# Interface edits in a nanobody designed against a DUF4430 domain-containing protein

Target, a DUF4430 domain-containing protein from Araneoidea (possibly a single domain of it): MRVQYTLYIGDEKDVVHTISLRVPENYTAFQIMQLAEIEDKKYKFDWKVMSEKMYVYKIANISNDPETGKFWLLYVRPNKEEKTLTHFAVGPDEVVLKDEQELIFWFKTASI

Starting nanobody (VHH): EVQLVESGGGLVQAGGSLRLSCVASGIPLSPIVGAWYRQPPGNERDWVATILDGEGYYADSVKGRFTVSRDNAKNTLYLQMNSLEPEDTATYYCWDFFIDIWGQGTLVTVSS

Modelled complex:
């Protein structure tokens, strides 16, 4: 299947990075992130287990910042024409992507 | 359906104290990262405080006056606000890293 993986950096999406990947069906967001960092080191990420959940705390050399309230937040765009993003209240290991979906990590102040 | 519910706001005189509470309905709050934001009348939402793995982080404007805490047994995030100033007048919102939704907020009004 084909998926896109996009990084948005900043509340106004000041920086955008996108990679297109061909992956096996039923790949999780975590597996997509692992493949992306192999293909392009820009997508290097760090994570740890906290309270039995996968916590991604750094992507593209930008760390979550509890001192300014900015974090890498996980979203999925369900299809290419959808403007509304689906937020997931779980770690990337529990998010399964479907064909032609977009995995998004957005480094921003938490806001709707 | 998951919802965050803030409570504990009200009218208080300058120098007073309030404790805000936040609970999630539908699923437990993640004990990893929680935060408080506030929206002053006519202004954008500003970050106030973060709790990450039991450690509190604060905006400069509230440091030393506000304390964020978490009671995992009660599934509740707290904000203790002391030495309140008129500039603290805002609607206060809680946030959870894995839930990333906004509730209705709780209004805090600080009179001089």
């Amino acid at each position: 299947m084909r998926v896109q993986y996009t990084l948005y950096i900043g509340d106004e999406k000041d920086v955008v990075h996108t990679i297109s990947l061909r992956v096996p069906e039923n790949y999780t967001a975590f597996q997509i992130m692992q493949l992306a960092e192999i293909e392009d080191k820009k997508y290097k990420f760090d994570w740890k287990v906290m309270s039995e959940k996968m916590y991604v705390y750094k992507i593209a050399n930008i760390s979550n910042d509890p001192e300014t309230g900015k974090f890498w937040l996980l979203y999925v765009r369900p299809n290419k024409e959808e403007k509304t993003l689906t937020h997931f209240a779980v770690g990337p290991d529990e998010v399964v992507l479907k064909d032609e979906q977009e995995l998004i990590f957005w480094f921003k102040t938490a806001s709707i | 359906e998951v919802q965050l519910v803030e409570s504990g706001g009200g009218l208080v005189q300058a120098g007073g104290s309030l404790r805000l509470s936040c609970v999630a309905s539908g699923i437990p709050l993640s004990p990893i990262v929680g935060a408080w934001y506030r929206q002053p009348p006519g202004n954008e939402r500003d970050w106030v405080a973060t709790i990450l793995d039991g450690e509190g982080y604060y905006a400069d404007s509230v440091k030393g006056r506000f304390t964020v805490s978490r009671d995992n047994a009660k599934n509740t995030l707290y904000l203790q606000m002391n030495s309140l100033e008129p500039e603290d007048t805002a609607t206060y919102y809680c946030w959870d890293f894995f839930i990333d939704i906004w509730g209705q907020g709780t209004l805090v009004t600080v009179s001089s």

The site on the target combined strand residues, including Met50, Tyr55, Phe71 and Leu73, with loops spanning Pro66 to Gly69, His87 to Gly91 and Thr109 to Ile112. The nanobody's CDR1 lay near target Met50 and Tyr55, CDR2 reached target Pro66, and CDR3 covered target Phe71, Leu73 and the His87 loop. Framework residues met the Pro66 and Thr109 loops.

All structures and outcomes here were computed by a prediction model and may not match real binding. Numbering is sequential along each chain and follows no antibody scheme. Every edit was made in the nanobody, and each mutant was compared with the template, the best design up to that point.

## 1. D100S

D100S, in CDR3, was predicted to be harmless, and the template stayed as it was. Binder Asp100 had hydrogen-bonded to target Tyr75 and rested against target His87; serine kept only the His87 contact. Binder Trp95 also lost touch with target Leu73, and binder Phe98 with target Ala89. Neither the negative charge nor the bond to Tyr75 therefore appeared essential.

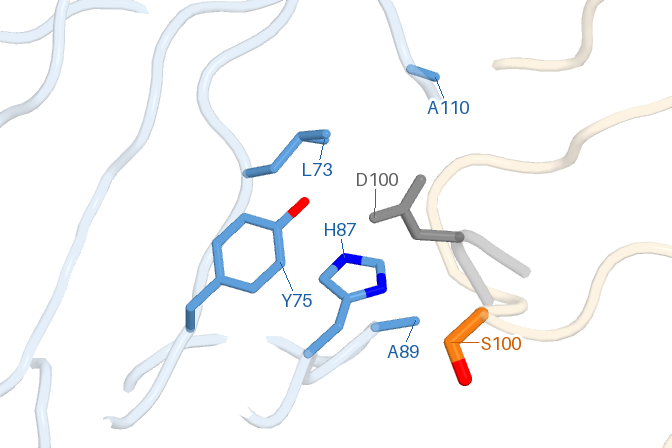
D100S near target Leu73, Tyr75 and His87, with the old side chain in gray, the new one in orange and target residues in blue. In every panel, a dashed line is a polar contact in that particular model; only those that persist from model to model count as bonds in the text.

## 2. L52S and Y57I

The CDR2 pair L52S and Y57I was expected to hurt and was dropped. Binder Leu52 had lain against target Tyr55 and Pro66, and binder Tyr57 against target Pro66 and Glu67. The mutant could not be placed reliably on the target. Proline sits well against aromatic and aliphatic groups, so thinning its cover may have been costly, although the two edits were not separated.

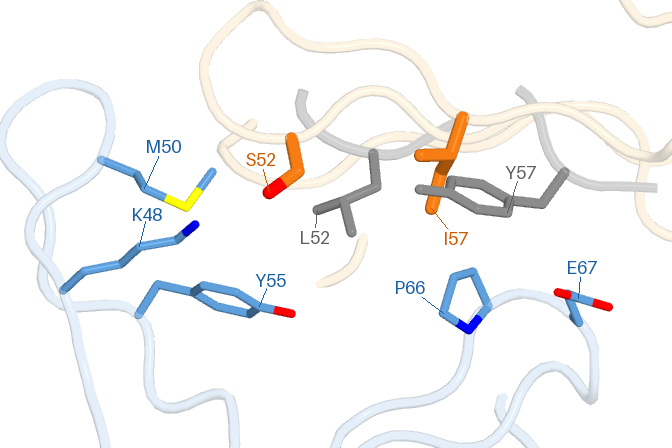
L52S and Y57I with target Met50, Tyr55, Pro66 and Glu67.

## 3. F97L and D100Y

With F97L and D100Y in CDR3, the modelled interface deteriorated, and neither edit was kept. Binder Phe97 had sat among target Tyr55, Phe71 and Leu73, while binder Asp100 had met target Tyr75 and His87. No dependable binding arrangement emerged for the mutant. Leucine may have filled the aromatic patch poorly, or tyrosine may have crowded position 100.

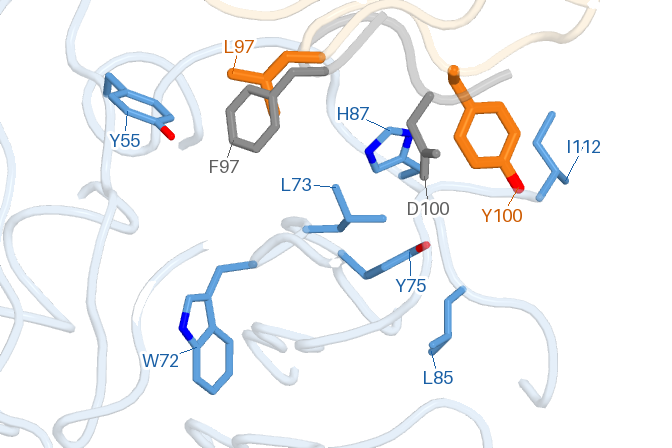
F97L and D100Y with target Tyr55, Leu73, Tyr75 and His87.

## 4. D53R and F97L

D53R in CDR2, combined with F97L, was inferior by the score and was set aside. Binder Asp53 had touched target Met50, and the edits reversed its charge while again removing the ring that faced target Tyr55, Phe71 and Leu73. The mutant's placement was uncertain. F97L was common to this mutant and the previous one, which cast suspicion on it without isolating it.

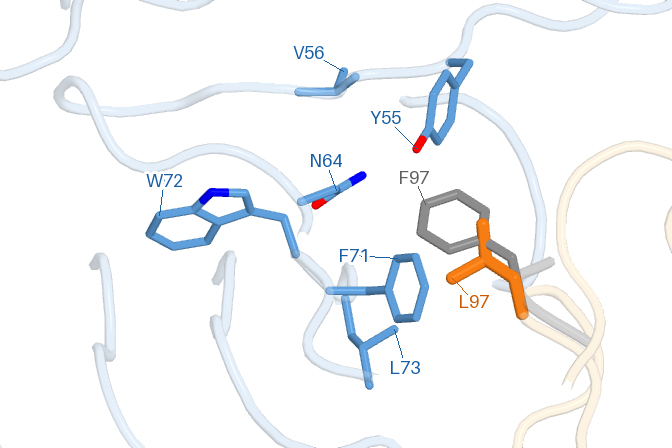
F97L with target Tyr55, Phe71, Trp72 and Leu73.

## 5. F98L

F98L, in CDR3, was computed to be neutral and was not carried forward. Binder Phe98 had contacted target Lys53, Ala89 and Val90. Leucine gave up Lys53, held the other two and formed a backbone hydrogen bond to target His87. These small nonpolar loop residues seemed to accept an aliphatic partner as readily as a ring.

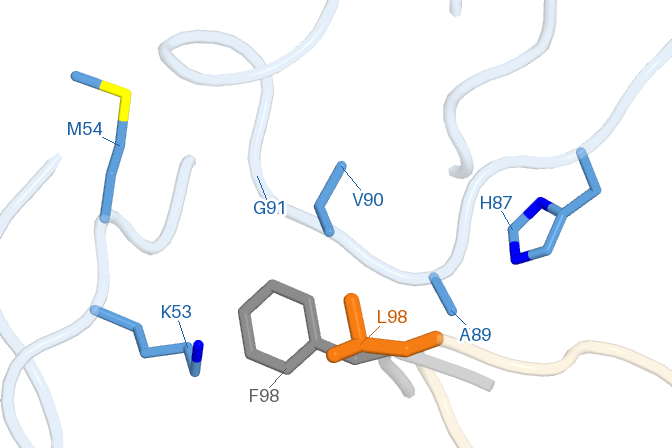
F98L with target Lys53, His87, Ala89 and Val90.

## 6. F97Y and D100N

F97Y together with D100N was predicted to be helpful, and the mutant became the template. Binder Tyr97 preserved the ring contacts with target Tyr55, Phe71 and Leu73 and added a hydrogen bond to the backbone of target Trp72. Binder Asn100 lacked the bond to target Tyr75 but lay against target Leu73 and His87. Tyrosine plausibly suited a hydrophobic patch with a backbone group left free to bond, though removing the charge at position 100 may also have contributed.

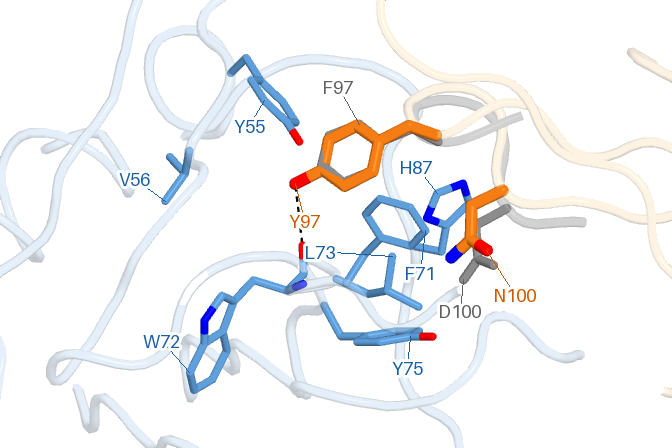
F97Y and D100N with target Tyr55, Phe71, Trp72, Leu73, Tyr75 and His87.

## 7. I32V

The CDR1 edit I32V left the score about level, so the template was retained. Binder Ile32 and the valine replacing it both contacted target Met50 and Tyr55. Both side chains are nonpolar and β-branched, and isoleucine's extra carbon apparently added little in this setting.

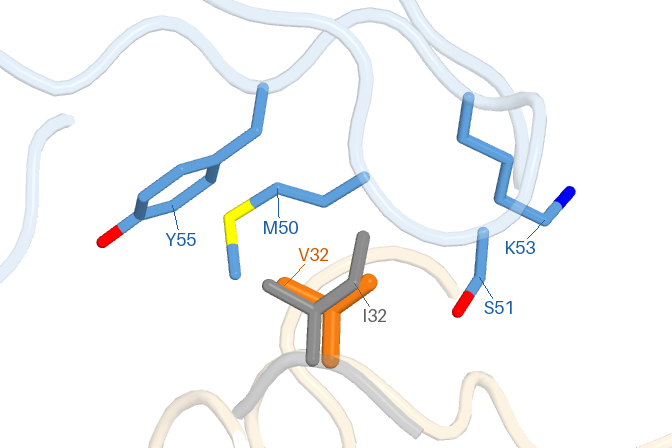
I32V with target Met50, Ser51, Lys53 and Tyr55.

## 8. P31G

P31G, also in CDR1, was expected neither to help nor to hurt, and was not adopted. Binder Pro31 had leaned on target Ser51, whereas glycine made no lasting contact with the target. The proline's contact with this small polar residue, and its stiffening of the loop, thus seemed dispensable.

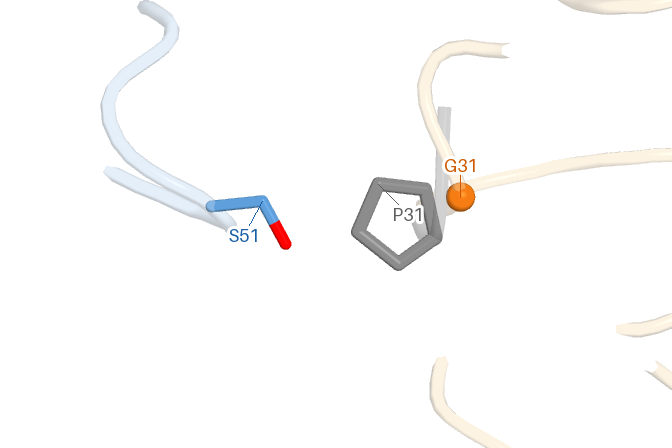
P31G beside target Ser51.

## 9. F98Y

F98Y was predicted to be harmless but brought no gain, leaving the template unchanged. In this template, binder Phe98 touched target Lys53, Met54, Tyr55 and Val90. Tyrosine lay against target Lys53, Ala89, Val90 and Gly91 and hydrogen-bonded to the backbone of target Met54. The new bond may simply have offset the cost of taking a hydroxyl out of water.

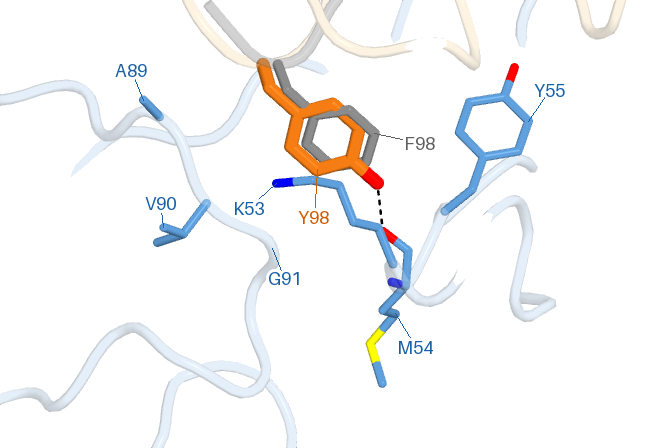
F98Y with target Lys53, Met54, Tyr55, Ala89, Val90 and Gly91.

## 10. P31G, V33L and I99Y

The combination of P31G and V33L in CDR1 with I99Y in CDR3 was computed to be favorable, and all three entered the template. Binder Gly31 made a backbone hydrogen bond to target Ser51, where proline had merely touched it. Binder Leu33 kept target Phe71 but lost the valine's contact with target Tyr55. Binder Tyr99 rested on target Ala89, in place of a backbone bond from Ile99 to target His87, and binder Trp47 gained a contact with target Pro66.

P31G alone had been neutral, so the gain probably involved the other edits or their combination.

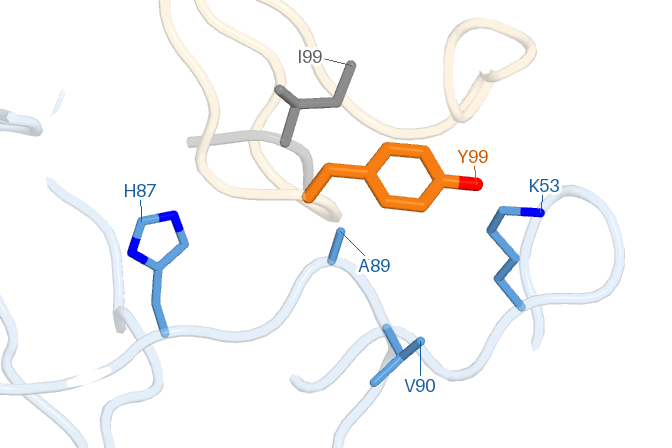
I99Y with target Lys53, His87, Ala89 and Val90.

## 11. Y97N

Y97N was predicted to be harmful and was discarded. Binder Tyr97 had nestled among target Tyr55, Phe71 and Leu73, hydrogen-bonding to target Asn64 and the backbones of target Val56 and Trp72. Asparagine only grazed this pocket, and the bond between binder Gly31 and target Ser51 also disappeared. A short amide presumably could neither cover the hydrophobic walls nor reach the polar partners.

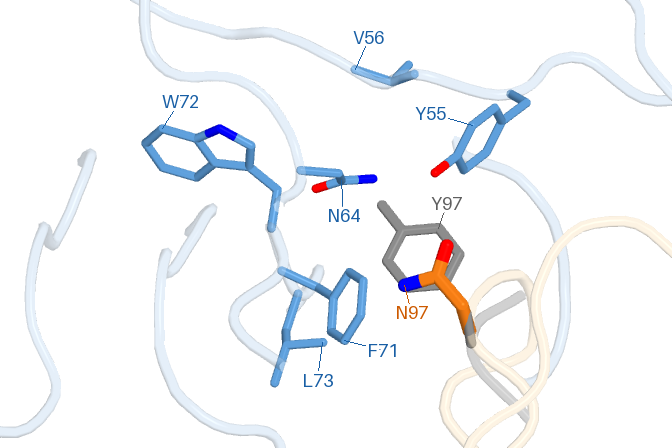
Y97N with target Tyr55, Val56, Asn64, Phe71, Trp72 and Leu73.

## 12. Y99W

The Y99W mutant was inferior by the score, and tyrosine was retained. Both side chains at binder position 99 lay against target Ala89, so the contacts did not explain the difference. The bulkier indole may have fitted the loop less comfortably.

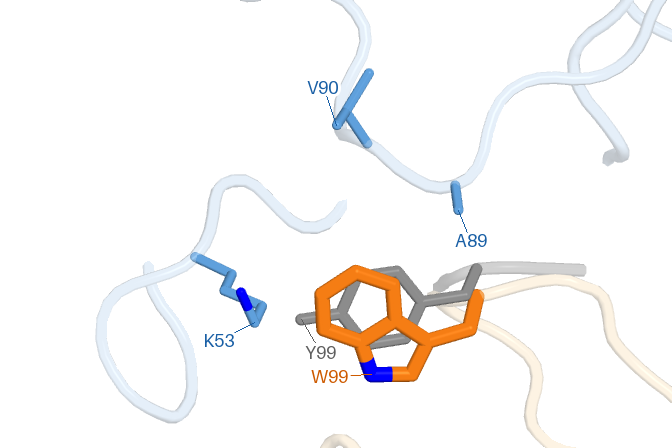
Y99W with target Lys53, Ala89 and Val90.

## 13. L33V

Reverting binder position 33 with L33V was computed to make little difference, and leucine stayed in the template. Either residue contacted target Phe71, whose ring appeared to accept both aliphatic shapes. This suggested that V33L had not been needed for the gain in mutant 10 and pointed toward I99Y, perhaps acting with P31G.

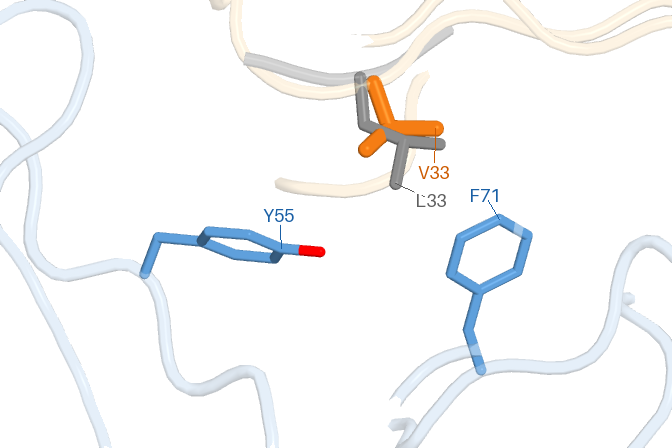
L33V with target Tyr55 and Phe71.

## 14. D53S and F98I

When D53S and F98I were introduced, the modelled interface deteriorated, and the pair was dropped. Binder Asp53 had rested on target Met50, which serine scarcely reached. Binder Phe98 had covered target Lys53, Val90 and Gly91, but isoleucine only brushed that region. Since leucine had been tolerated at position 98, any penalty there might have come from β-branching, although D53S could equally have been responsible.

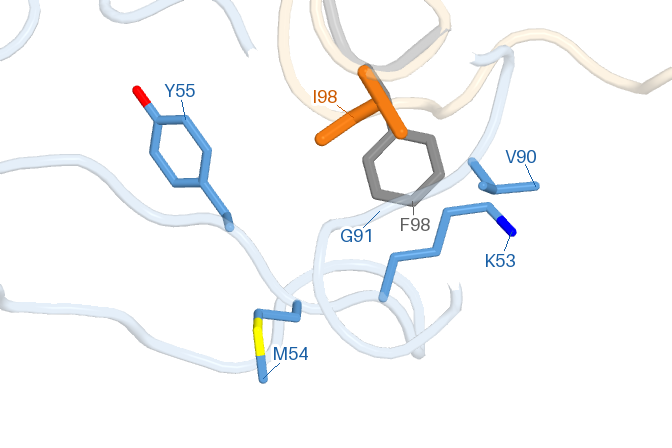
F98I with target Lys53, Met54, Tyr55, Val90 and Gly91.

## 15. I32V

I32V, made again on the current template, was expected to help and was carried forward. Binder Val32 touched target Met50, Lys53 and Tyr55, just as isoleucine had, so the contacts gave no reason for the gain. The same edit had been neutral in mutant 7. The smaller side chain may have fitted better once Gly31 and Leu33 flanked it in the binder.

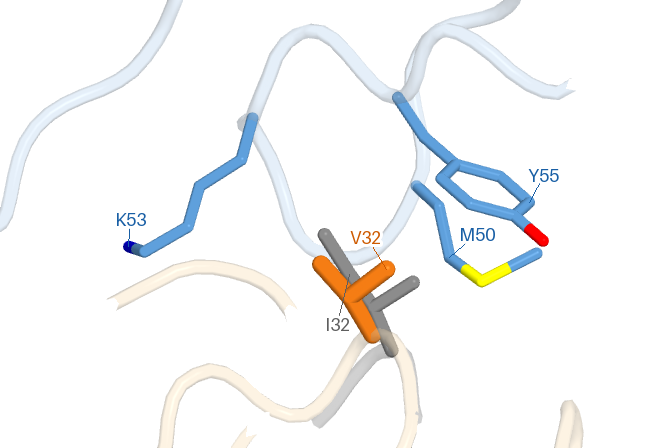
I32V with target Met50, Lys53 and Tyr55.

## 16. L33M

L33M was predicted to be harmless, with no advantage over the template, and was not kept. Binder Leu33 had touched target Phe71, and the longer methionine reached target Tyr55 as well. Meanwhile, binder Thr50 lost its hydrogen bond to the backbone of target Pro66. The two changes may have cancelled, and position 33 again appeared to tolerate a different nonpolar shape.

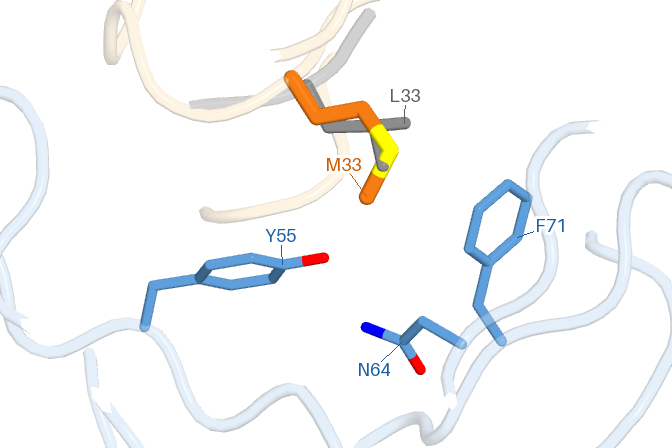
L33M with target Tyr55, Asn64 and Phe71.

## 17. G34N

G34N, in CDR1, was superior by the score and gave a new template. Neither glycine nor asparagine at binder position 34 made steady contact with the target, but binder Ser30 acquired a backbone hydrogen bond to target Lys53. The effect was probably indirect: replacing a flexible glycine may have settled CDR1 into a shape that presented its backbone better.

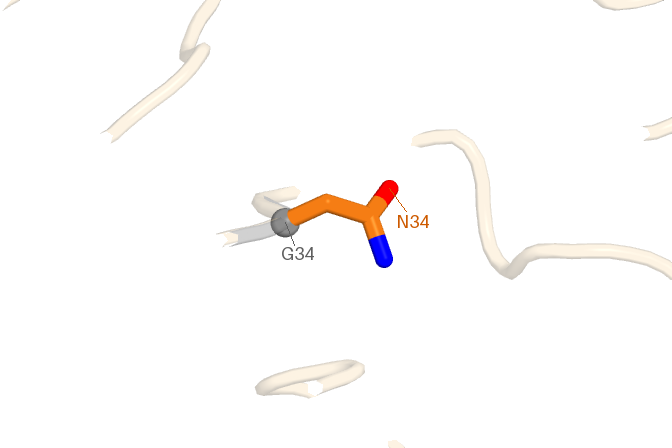
G34N, with no target residue close enough to be drawn.

## 18. Y57L, Y97M and Y99E

Y57L, Y97M and Y99E together were computed to be strongly unfavorable, and none was kept. Binder Tyr57 had covered target Pro66 and Glu67, and binder Tyr99 had covered target Ala89. Binder Tyr97 had filled the pocket at target Tyr55, Phe71, Trp72 and Leu73, bonding to target Asn64 and the Trp72 backbone. The mutant had no well-defined position on the target. Losing Tyr97 was a likely cause, given mutant 11, but the other lost rings and the charge introduced near Ala89 may have added to it.

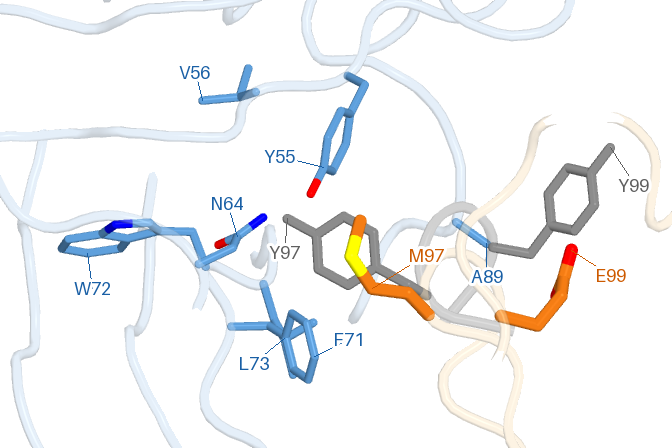
Y97M and Y99E with target Tyr55, Asn64, Phe71, Trp72, Leu73 and Ala89.

## 19. L33D and F98Y

L33D with F98Y was predicted to be very harmful, and the template stood. Binder Asp33 remained against target Phe71, as leucine had been, while binder Thr50 lost its bond to the backbone of target Pro66. Binder Tyr98 kept the contacts with target Lys53, Val90 and Gly91 and added a hydrogen bond to the Gly91 backbone. F98Y had been neutral on an earlier template, so the likelier cause was a carboxylate shielded from water beside a nonpolar ring.

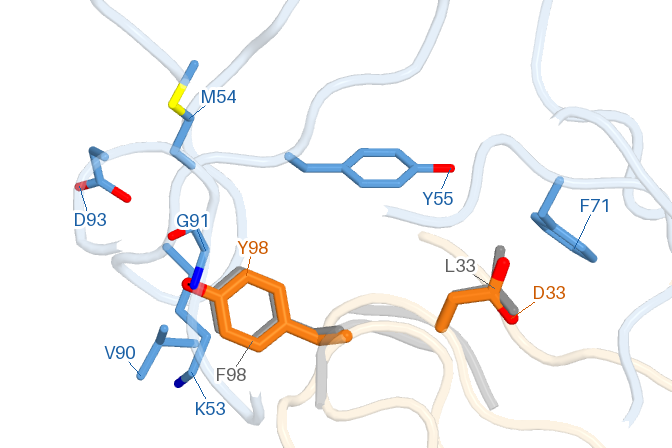
L33D and F98Y with target Lys53, Tyr55, Phe71, Val90 and Gly91.

## Final design

The best design was mutant 17, which carried P31G, I32V, V33L, G34N, F97Y, I99Y and D100N. It was far superior to the starting nanobody by the score, and its interface was predicted with confidence.

Final sequence: EVQLVESGGGLVQAGGSLRLSCVASGIPLSGVLNAWYRQPPGNERDWVATILDGEGYYADSVKGRFTVSRDNAKNTLYLQMNSLEPEDTATYYCWDYFYNIWGQGTLVTVSS

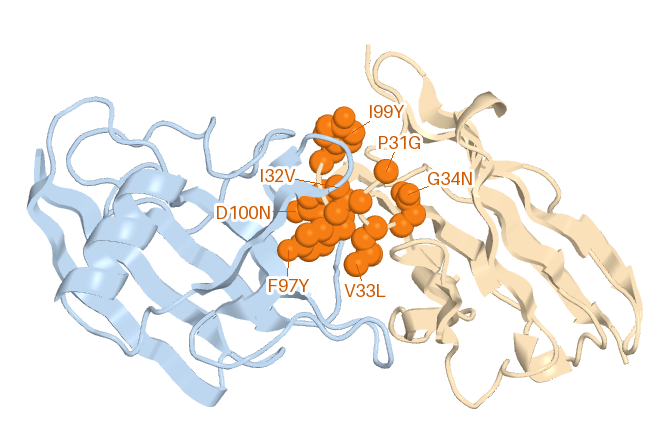
The whole final complex, with the target in pale blue, the binder in pale orange and side chains that differ from the start as orange spheres.

## What the predictions favored against this target

The clearest preference was for an aromatic residue at binder position 97. Tyrosine there covered target Tyr55, Phe71 and Leu73 while bonding to target Asn64 and the Trp72 backbone. Elsewhere in CDR3, the predictions favored tyrosine over tryptophan at 99, beside target Ala89. They accepted phenylalanine, leucine or tyrosine at 98, beside target Val90, and a small polar residue at 100, beside target His87.

In CDR1, they favored valine at 32 in the later loop, facing target Met50 and Tyr55, and leucine, valine or methionine at 33, facing target Phe71. Asparagine was preferred to glycine at 34, despite making no steady contact, and the backbones of binder Ser30 and Gly31 bonded to target Lys53 and Ser51.

Binder Trp47, Thr50, Leu52 and Tyr57 held the target's Pro66 loop, while binder Tyr37, Tyr93, Trp95 and Trp102 met the stretch from target Ala110 to Ile112. None of these was edited alone, so their individual importance remained unknown.

The predictions argued against removing the ring at binder position 97, enlarging 99 to tryptophan and, by inference from a paired edit, placing a negative charge at 33. Combinations that replaced binder Leu52, Asp53 or Tyr57, or put isoleucine at 98, also fared worse, though no single edit among them could be blamed.